Scientist: The target is an MmcQ/YjbR family DNA-binding protein, and the binder is an 82-residue minibinder.
Target sequence: MSDSDTLRELALALPHTSERSSYGTPRFRVKDKLFARLKEDGVTAAIRMNMDQREVFCAAEPEKYHYTPHYAGSPMVLVTLAAVSREEMENLLLEAWLFVAPKRVRDEFAATLAANATTQE
Starting design, the first parent sequence: QLAEWFEKQFLFILRRAARAARSPRVNRRLRRAVYRLAKRVVRLFRLFASLAETEEEQEEYDELLRFFLPEIEEIFERLRRQ

Backbone model:
Amino acid sequence: MSDSDTLRELALALPHTSERSSYGTPRFRVKDKLFARLKEDGVTAAIRMNMDQREVFCAAEPEKYHYTPHYAGSPMVLVTLAAVSREEMENLLLEAWLFVAPKRVRDEFAATLAANATTQE
Amino acid sequence: QLAEWFEKQFLFILRRAARAARSPRVNRRLRRAVYRLAKRVVRLFRLFASLAETEEEQEEYDELLRFFLPEIEEIFERLRRQ
Repeated sequence: MSDSDTLRELALALPHTSERSSYGTPRFRVKDKLFARLKEDGVTAAIRMNMDQREVFCAAEPEKYHYTPHYAGSPMVLVTLAAVSREEMENLLLEAWLFVAPKRVRDEFAATLAANATTQE
Repeated sequence: QLAEWFEKQFLFILRRAARAARSPRVNRRLRRAVYRLAKRVVRLFRLFASLAETEEEQEEYDELLRFFLPEIEEIFERLRRQ
């Protein structure tokens, strides 16, 4: 399943993504906009998520996804890293990145995927 | 491919939406969230499908949408019964 190294690896694989540690915890940004961070406990990630989607995911898989009153008005979900597979982490981080990234960056990413698919054999 | 990437991502989201729609704890707020999420997925699919540059890519997106329609219909049908 996933851990803090998985989070870092997968977040930094996304285009235009940088890490900045503040107050001892990693924070991941695309063009300076935060989309994910490791919580101080080292086993929970806060990941940007549409609030309707957060309600759905927390209801569907409460062992993986939750949020606290502190986050109620913010588009963030808390993810129990050990409960989430590498593939699920990829999906979560890509969605968070797409939600935050500027349109030009998203379009460039989509074009890169199309080009890579045509050159793979 | 781009279509395969969209299939993976949208299936991930839609399966959670279907699971939430079946929840015994579903209430009006959760039903609304499920409905809005399913609509958002369809809207995002169509937006990214508009980036298709070839007829082959267009056909792949059409097949993908046809594949997901039963999942989307199941979600909406379950919401209507509540």
Every structure and every binding outcome discussed here comes from computation, not from an experiment.

Scientist: What happens with I13L/A33L, one mutation in helix 1 and one in helix 2 of the binder?

Colleague: This design is far inferior by the score. In the parent sequence, Ala33 rests against the target's Asp52, while Ile13 only grazes the target's Gln53, Phe57 and Glu95. With both leucines, the prediction gives no dependable placement, so new contacts can't be read. Perhaps a larger greasy side chain suits the charged Asp52 poorly, but the two mutations aren't separated.

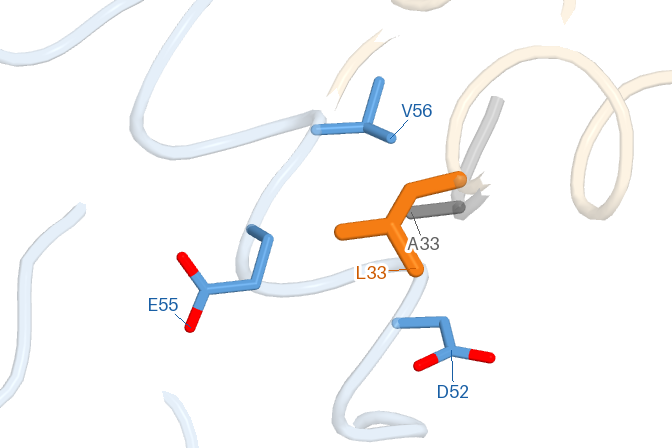
Close-up of A33L, with the old side chain gray, the new one orange and the target's Asp52, Glu55 and Val56 blue. Throughout, dashed lines are the polar contacts of just the one model drawn; the text follows the consensus of the predictions, so the two can differ.

Scientist: And F12N/A33E/R36E? Residue 12 is in helix 1, the other two in helix 2.

Colleague: It is a much poorer predicted binder. Phe12 of the parent sequence lies against the target's Phe57, Glu88, Asn91 and Leu92; Ala33 and Arg36 both meet Asp52, and Arg36 forms a salt bridge with it. The variant has no trustworthy pose. A likely contributor is like charge: two new glutamates would face the target's Asp52.

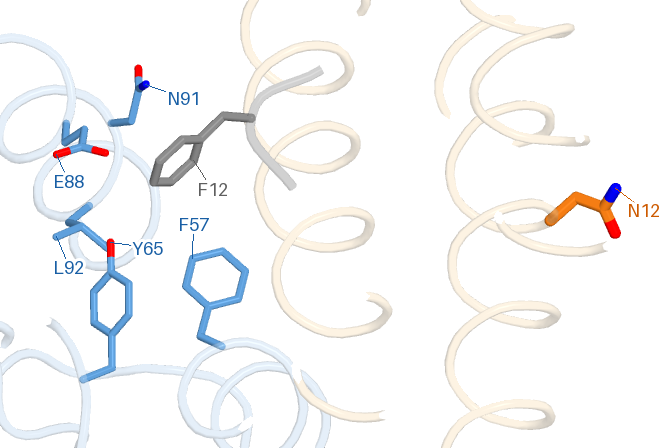
Close-up of F12N, the variant laid onto the earlier design's pose, with the target's Phe57, Tyr65, Glu88, Asn91 and Leu92.

Scientist: Next is R19K/L51F/E53Q: helix 1, helix 2 and the loop after it.

Colleague: This one is superior by the score, so all three mutations enter the parent sequence. Lys19 keeps the hydrogen bond to the backbone of the target's Ala60 and still sits against that residue, but loses Arg19's salt bridge with Glu61. Leu51 rests on the target's Ala110, whereas Phe51 merely brushes Asp107. Residue 53 has no lasting contact before or after. These contacts don't explain the gain.

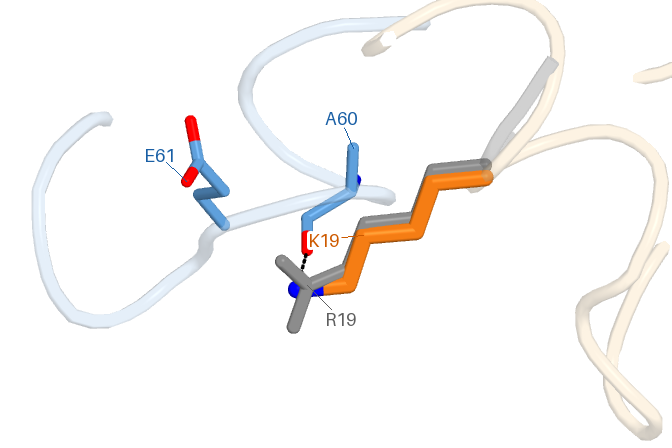
Close-up of R19K, with the target's Ala60 and Glu61.

Scientist: On that new parent sequence, what does Q1R/R16L/R36H do, at the N-terminal loop, helix 1 and helix 2?

Colleague: The design is a poorer predicted binder. Arg16 makes salt bridges with the target's Glu61 and Glu88, despite the like charge of Lys64 nearby; Leu16 keeps the packing against Phe57, Ala60 and Glu61 but no charge pair. His36 still touches Asp52 without Arg36's salt bridge, and Arg1 has a weaker hold on Ala117 than Gln1. Lys19 gains a salt bridge with Glu61. The lost charge pairs probably outweigh that one.

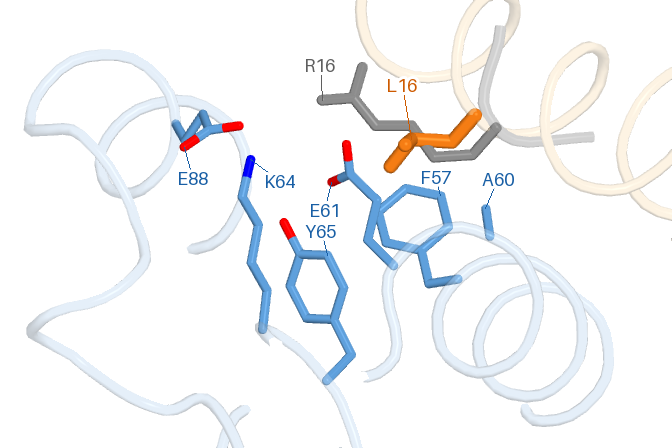
Close-up of R16L, with the target's Phe57, Ala60, Glu61, Lys64, Tyr65 and Glu88.

Scientist: How about F12V/R16H/R29Y, two mutations in helix 1 and one in helix 2?

Colleague: Inferior by the score. Val12 only skims the target's Phe57, losing Phe12's contacts with Glu88, Asn91 and Leu92. His16 keeps the packing of Arg16 and hydrogen-bonds to Glu61, but the salt bridges go. Tyr29 lies against Glu55, where Arg29 had a salt bridge. Binder Lys8 gains a salt bridge with Glu87, and Ile13 now reaches Phe57. Valine's smaller size may explain part of the loss.

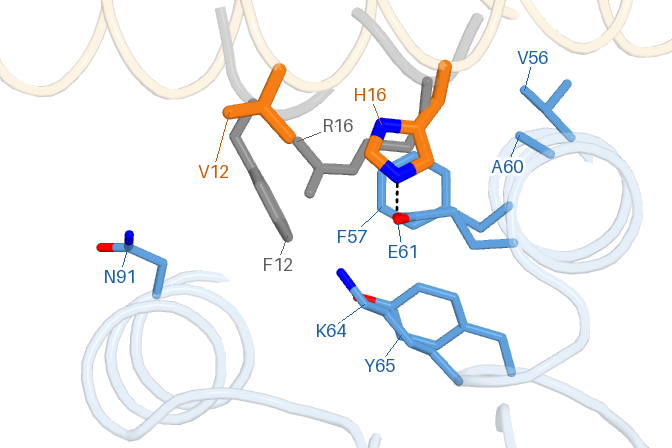
Close-up of R16H and F12V, with the target's Val56, Phe57, Ala60, Glu61, Lys64, Tyr65 and Asn91.

Scientist: Then R29L/A33V/V34W, all in helix 2?

Colleague: The score drops sharply, making it a far poorer predicted binder. Leu29 touches the target's Glu55 but can't keep Arg29's salt bridge. Val33 still meets Asp52. Val34 sits on Val56, yet Trp34 finds no lasting contact, and binder residues Ala20 and Leu37 also lose Val56, while Leu30 loses Ala59. New contacts from Lys19, Val26 and Arg40 don't make up for this. Tryptophan's bulk may be disrupting the packing around Val56.

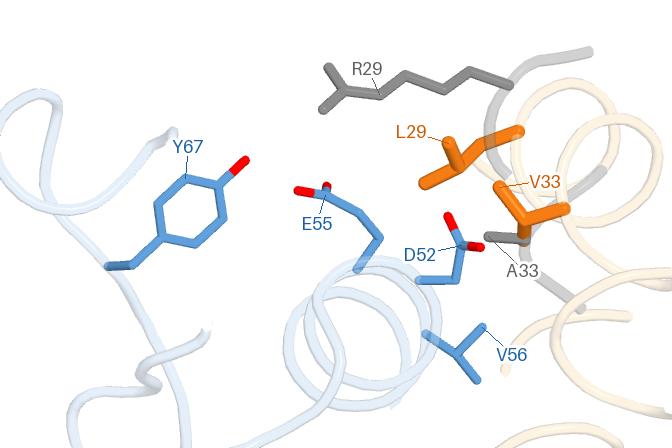
Close-up of A33V and R29L, with the target's Asp52, Glu55, Val56 and Tyr67.

Scientist: What about R16M/L30Y, in helices 1 and 2?

Colleague: Far inferior by the score, with no reliable pose to inspect. What is at stake is Arg16's packing and its salt bridges with the target's Glu61 and Glu88, plus Leu30's place against Val56 and Ala59. Methionine carries no charge to pair with those glutamates, which may matter, though L30Y could be equally responsible.

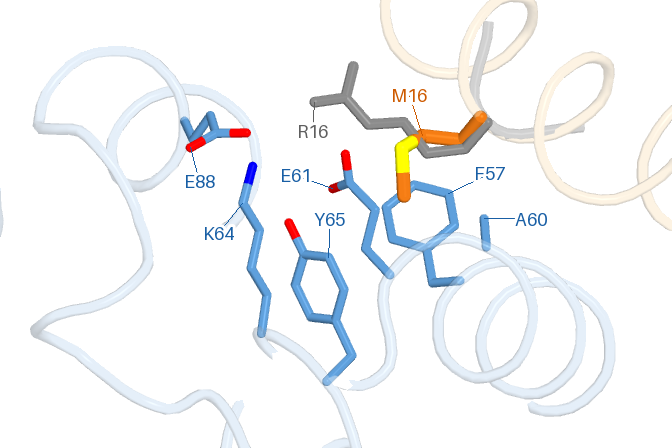
Close-up of R16M, with the target's Phe57, Ala60, Glu61, Lys64, Tyr65 and Glu88.

Scientist: And L2M/L37F, one near the start of helix 1, the other in helix 2?

Colleague: It is a poorer predicted binder, even though few contacts suffer. Met2 stays on the target's Leu113, as Leu2 does. Phe37 keeps Gln53 and Val56 and adds Phe57. Binder Leu44 gains Phe99, and Phe51 gains Ala110. The contact list gives no reason for the drop, a reminder that more contacts need not mean a better prediction.

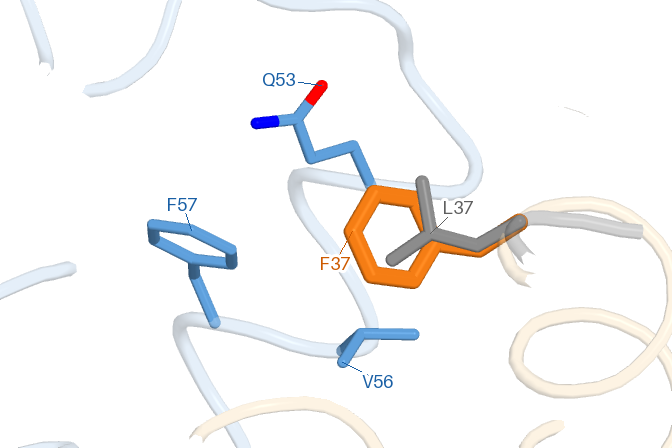
Close-up of L37F, with the target's Gln53, Val56 and Phe57.

Scientist: Does R16F/A33L/L37S, spread over helices 1 and 2, change the picture?

Colleague: That design is far inferior by the score, and again no pose can be trusted. The parent sequence has Arg16 paired with the target's Glu61 and Glu88, Ala33 against Asp52, and Leu37 against Gln53 and Val56. Serine is small and polar, so it is probably a weak partner for Val56; how much each mutation costs remains unknown.

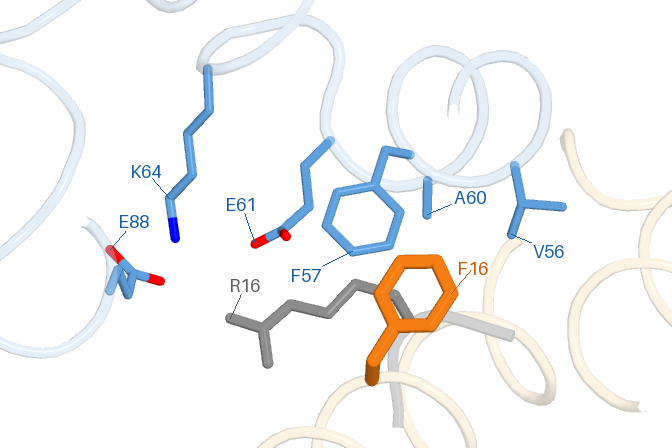
Close-up of R16F, with the target's Val56, Phe57, Ala60, Glu61, Lys64 and Glu88.

Scientist: What of R16I/K19M/L37S, with two mutations in helix 1 and one in helix 2?

Colleague: A much poorer predicted binder, this time with contacts to read. Ile16 gives up all of Arg16's partners and rests on the target's Val56 instead. Met19 stays against Ala60 but loses the hydrogen bond to its backbone. Ser37 only skims the residues around Val56. Phe12 loses Leu92 and Ala20 loses Val56, while Arg15 gains a salt bridge with Glu61 and Phe48 gains Ala110 and Leu113. The lost polar and charged interactions are a plausible cause.

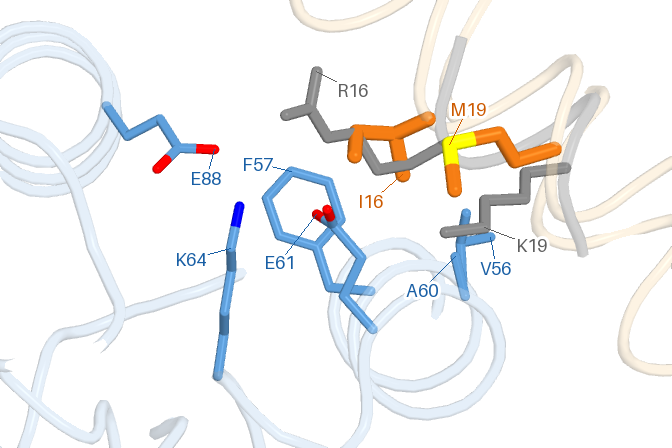
Close-up of R16I and K19M, with the target's Val56, Phe57, Ala60, Glu61, Lys64 and Glu88.

Scientist: And A33N/L37Y/F51N, all in helix 2?

Colleague: Its score is far below the parent's, and the pose is too uncertain to show what replaces the old contacts. Those are Ala33 on the target's Asp52, Leu37 on Gln53 and Val56, and a light touch from Phe51 on Asp107. With three mutations together and no readable interface, the cause stays open.

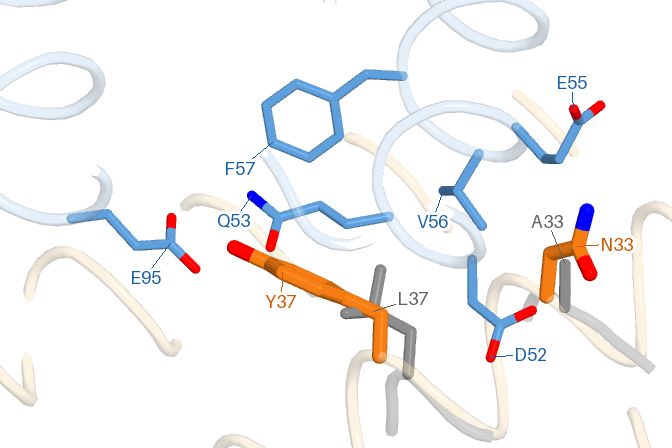
Close-up of L37Y and A33N, the variant laid onto the earlier design's pose, with the target's Asp52, Gln53, Glu55, Val56, Phe57 and Glu95.

Scientist: Now W5L/V34I/E57Q, in helices 1, 2 and 3 respectively?

Colleague: Superior by the score, and these three mutations join the parent sequence. Leu5 keeps the target's Leu94 and Phe109 but drops Trp5's contact with Leu113. Ile34 stays on Val56, as valine did. Glu57 has no lasting contact, whereas Gln57 hydrogen-bonds to the backbone of Ala114 and to Thr118. Phe51 now also packs against Ala110. The new hydrogen bonds may help, but the mutations aren't tested apart.

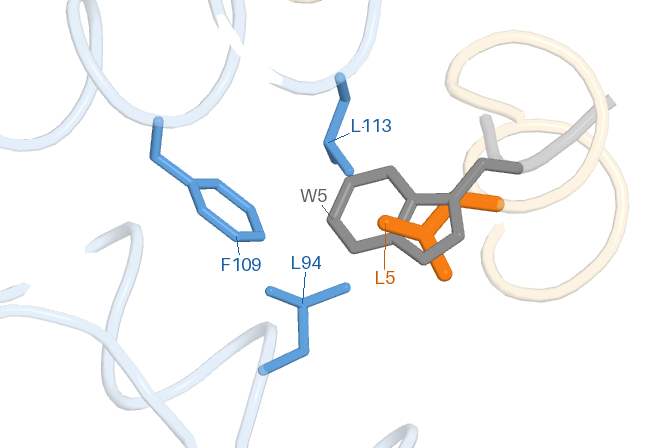
Close-up of W5L, with the target's Leu94, Phe109 and Leu113.

Scientist: With those carried forward, what does Q1G/L44Q do, in the N-terminal loop and helix 2?

Colleague: It is a better predicted binder, so both mutations are kept. Gln1 rests on the target's Ala117 and hydrogen-bonds to Gln120; Gly1 just grazes Leu113 and Ala117. Leu44 has no lasting contact, and Gln44 lightly touches Glu95 and Leu98. Elsewhere, Leu5 regains Leu113, Gln9 trades its hydrogen bond to the backbone of Asn91 for packing on Glu95, and Phe48 reaches Arg106. Leu5's fuller greasy contact may contribute.

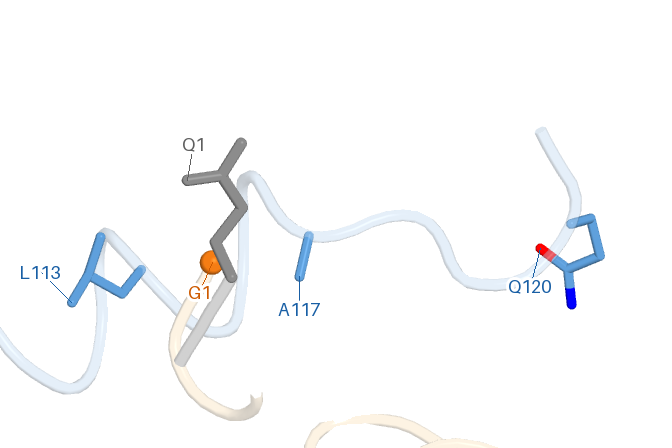
Close-up of Q1G, with the target's Leu113, Ala117 and Gln120.

Scientist: From this parent sequence, how does Q9N/I13T/R16H fare, all in helix 1?

Colleague: It scores about level with the parent sequence, which stays in place. Asn9 still rests on the target's Glu95 but loses Gln9's hydrogen bond to it. Thr13 touches Glu95 more weakly than Ile13. His16 retains the packing on Phe57, Ala60 and Glu61 without the salt bridges. Leu5 loses Leu113, and Phe48 gains Phe109. The contacts look slightly thinner, and they don't explain why the score holds.

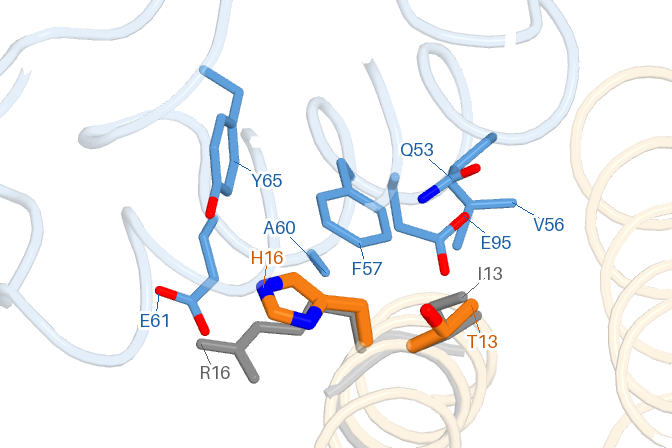
Close-up of R16H and I13T, with the target's Gln53, Val56, Phe57, Ala60, Glu61, Tyr65 and Glu95.

Scientist: F10A/R16H/R29K, then: two in helix 1, one in helix 2?

Colleague: There is essentially no change in the score, and nothing is carried forward. Residue 10 has no lasting target contact either way. His16 keeps Arg16's packing and hydrogen-bonds to the target's Glu61, while Lys19 gains a salt bridge with that same glutamate. Lys29 preserves the salt bridge with Glu55. Phe48 loses Arg106, and Leu2 gains Ala110. Keeping positive charge at 29 probably helps to hold the balance.

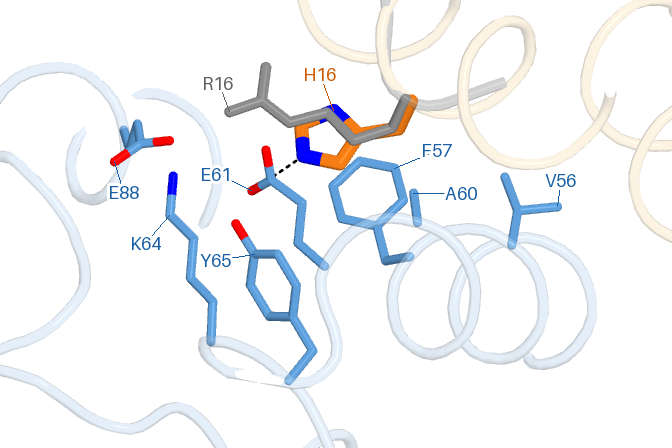
Close-up of R16H, with the target's Val56, Phe57, Ala60, Glu61, Lys64, Tyr65 and Glu88.

Scientist: And the smaller set Q9N/R16H, both in helix 1?

Colleague: As a predicted binder it is on a par with the parent sequence, which remains the reference. Asn9 swaps Gln9's hydrogen bond with the target's Glu95 for one with Asn91, and rests on Leu94 and Glu95. His16 again loses both salt bridges and keeps its packing. Asparagine has the same amide group as glutamine, which may be why the swap is tolerated.

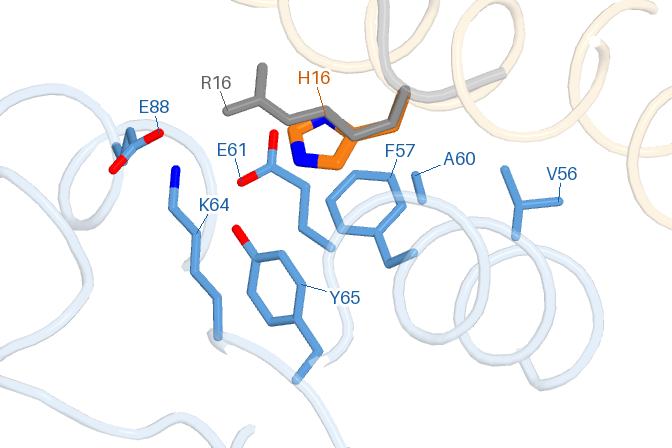
Close-up of R16H, with the target's Val56, Phe57, Ala60, Glu61, Lys64, Tyr65 and Glu88.

Scientist: What about L5I/R25K/R29K, in helix 1, the loop between helices 1 and 2, and helix 2?

Colleague: The score barely moves, so the parent sequence stands. Ile5 keeps the target's Leu113 but loses Leu94 and Phe109; Leu2 adds Ala110. Residue 25 has no lasting contact in either form, and Lys29 holds its salt bridge with Glu55. These are conservative swaps that preserve greasiness or charge, which probably accounts for the small effect.

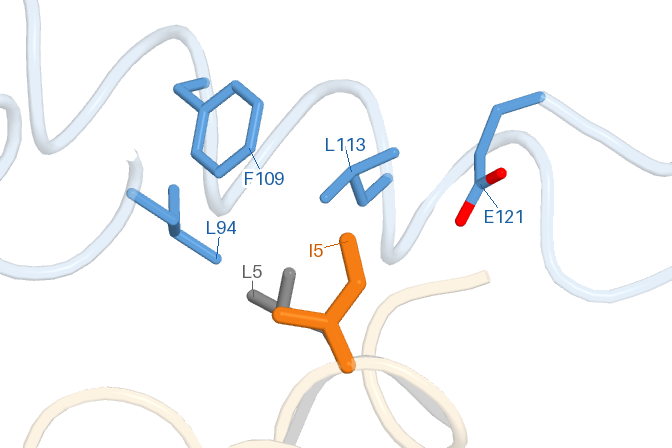
Close-up of L5I, with the target's Leu94, Phe109, Leu113 and Glu121.

Scientist: K8T/R16H, again in helix 1?

Colleague: Another near tie, with no change of parent. Both Lys8 and Thr8 make only slight contact with the target's Asn91. His16 stays against Phe57 and Ala60 but leaves Glu61, with which Lys19 now forms a salt bridge. Gln9 loses its packing on Glu95. Lys19's new charge pair may offset part of what Arg16 gave.

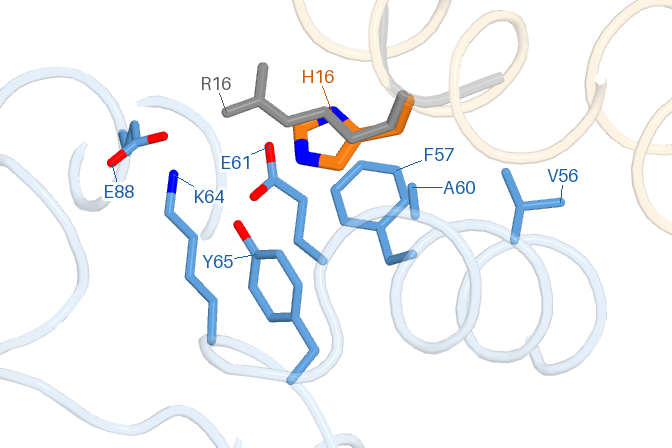
Close-up of R16H, with the target's Val56, Phe57, Ala60, Glu61, Lys64, Tyr65 and Glu88.

Scientist: And L2T/K19F/Q57Y, two in helix 1 and one in helix 3?

Colleague: Far inferior by the score. Thr2 keeps the target's Leu113 but loses Ala114. Phe19 stays on Ala60 without Lys19's hydrogen bond to its backbone, and Tyr57 gives up Gln57's hydrogen bond to the backbone of Ala114, resting on Ala117 instead. New salt bridges from Lys8 to Glu87 and Arg40 to Glu95 don't rescue it. Losing two hydrogen bonds is a plausible reason.

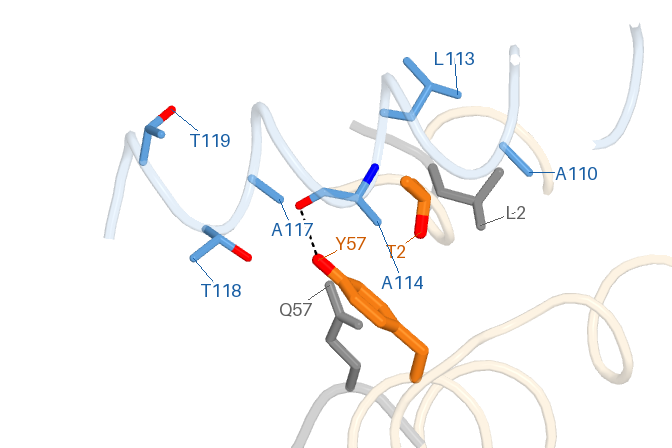
Close-up of L2T and Q57Y, with the target's Ala110, Leu113, Ala114, Ala117, Thr118 and Thr119.

Scientist: Which design is best overall?

Colleague: The parent sequence that gained Q1G/L44Q. Relative to the start it carries Q1G/W5L/R19K/V34I/L44Q/L51F/E53Q/E57Q, and it is far superior by the score.
Best design: GLAELFEKQFLFILRRAAKAARSPRVNRRLRRAIYRLAKRVVRQFRLFASFAQTEEQQEEYDELLRFFLPEIEEIFERLRRQ

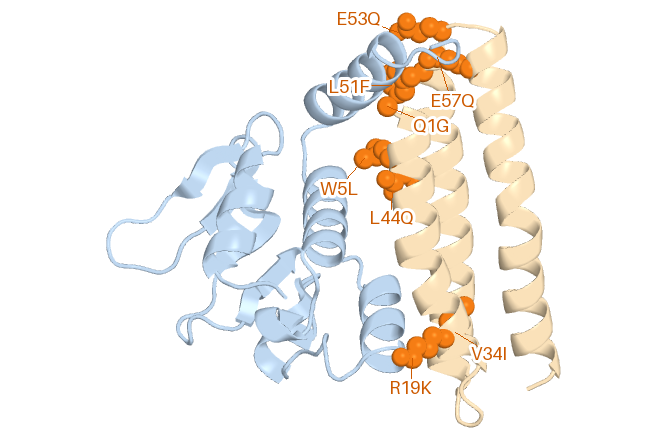
The whole final complex, target pale blue and binder pale orange, with the side chains that differ from the start as orange spheres.

Scientist: So what does this target want from a binder?

Colleague: The predictions favor a greasy core framed by positive charge. Around the target's Val56, Ala59 and Phe57, they favor leucine at 30 and 37, valine or isoleucine at 34, and phenylalanine at 12; every other residue tried there sits in a losing design, though always with companions. Around Leu94, Phe109 and Leu113, leucine suits positions 2 and 5, with isoleucine tolerated at 5. Phe48 and Phe51 cover Ala110 in the final model.

The target's acidic residues call for basic partners: Arg36 for Asp52, and arginine or lysine at 29 for Glu55. At 16, arginine pairs with Glu61 and Glu88; histidine is neutral in several designs, while leucine, methionine, phenylalanine and isoleucine appear only in losing ones. Lys19 and Gln57 supply hydrogen bonds to the target's backbone, and their greasy or aromatic replacements also appear only in losing designs.

What to avoid, on these predictions, is acid facing Asp52, loss of charge at 29 or 36, and anything but alanine at 33, where leucine, glutamate, valine and asparagine all coincide with large drops. Positions 8, 9 and 13 look more forgiving. Because most mutations arrive in groups, these are leanings rather than proven single effects, and whether any of these designs really binds is unknown.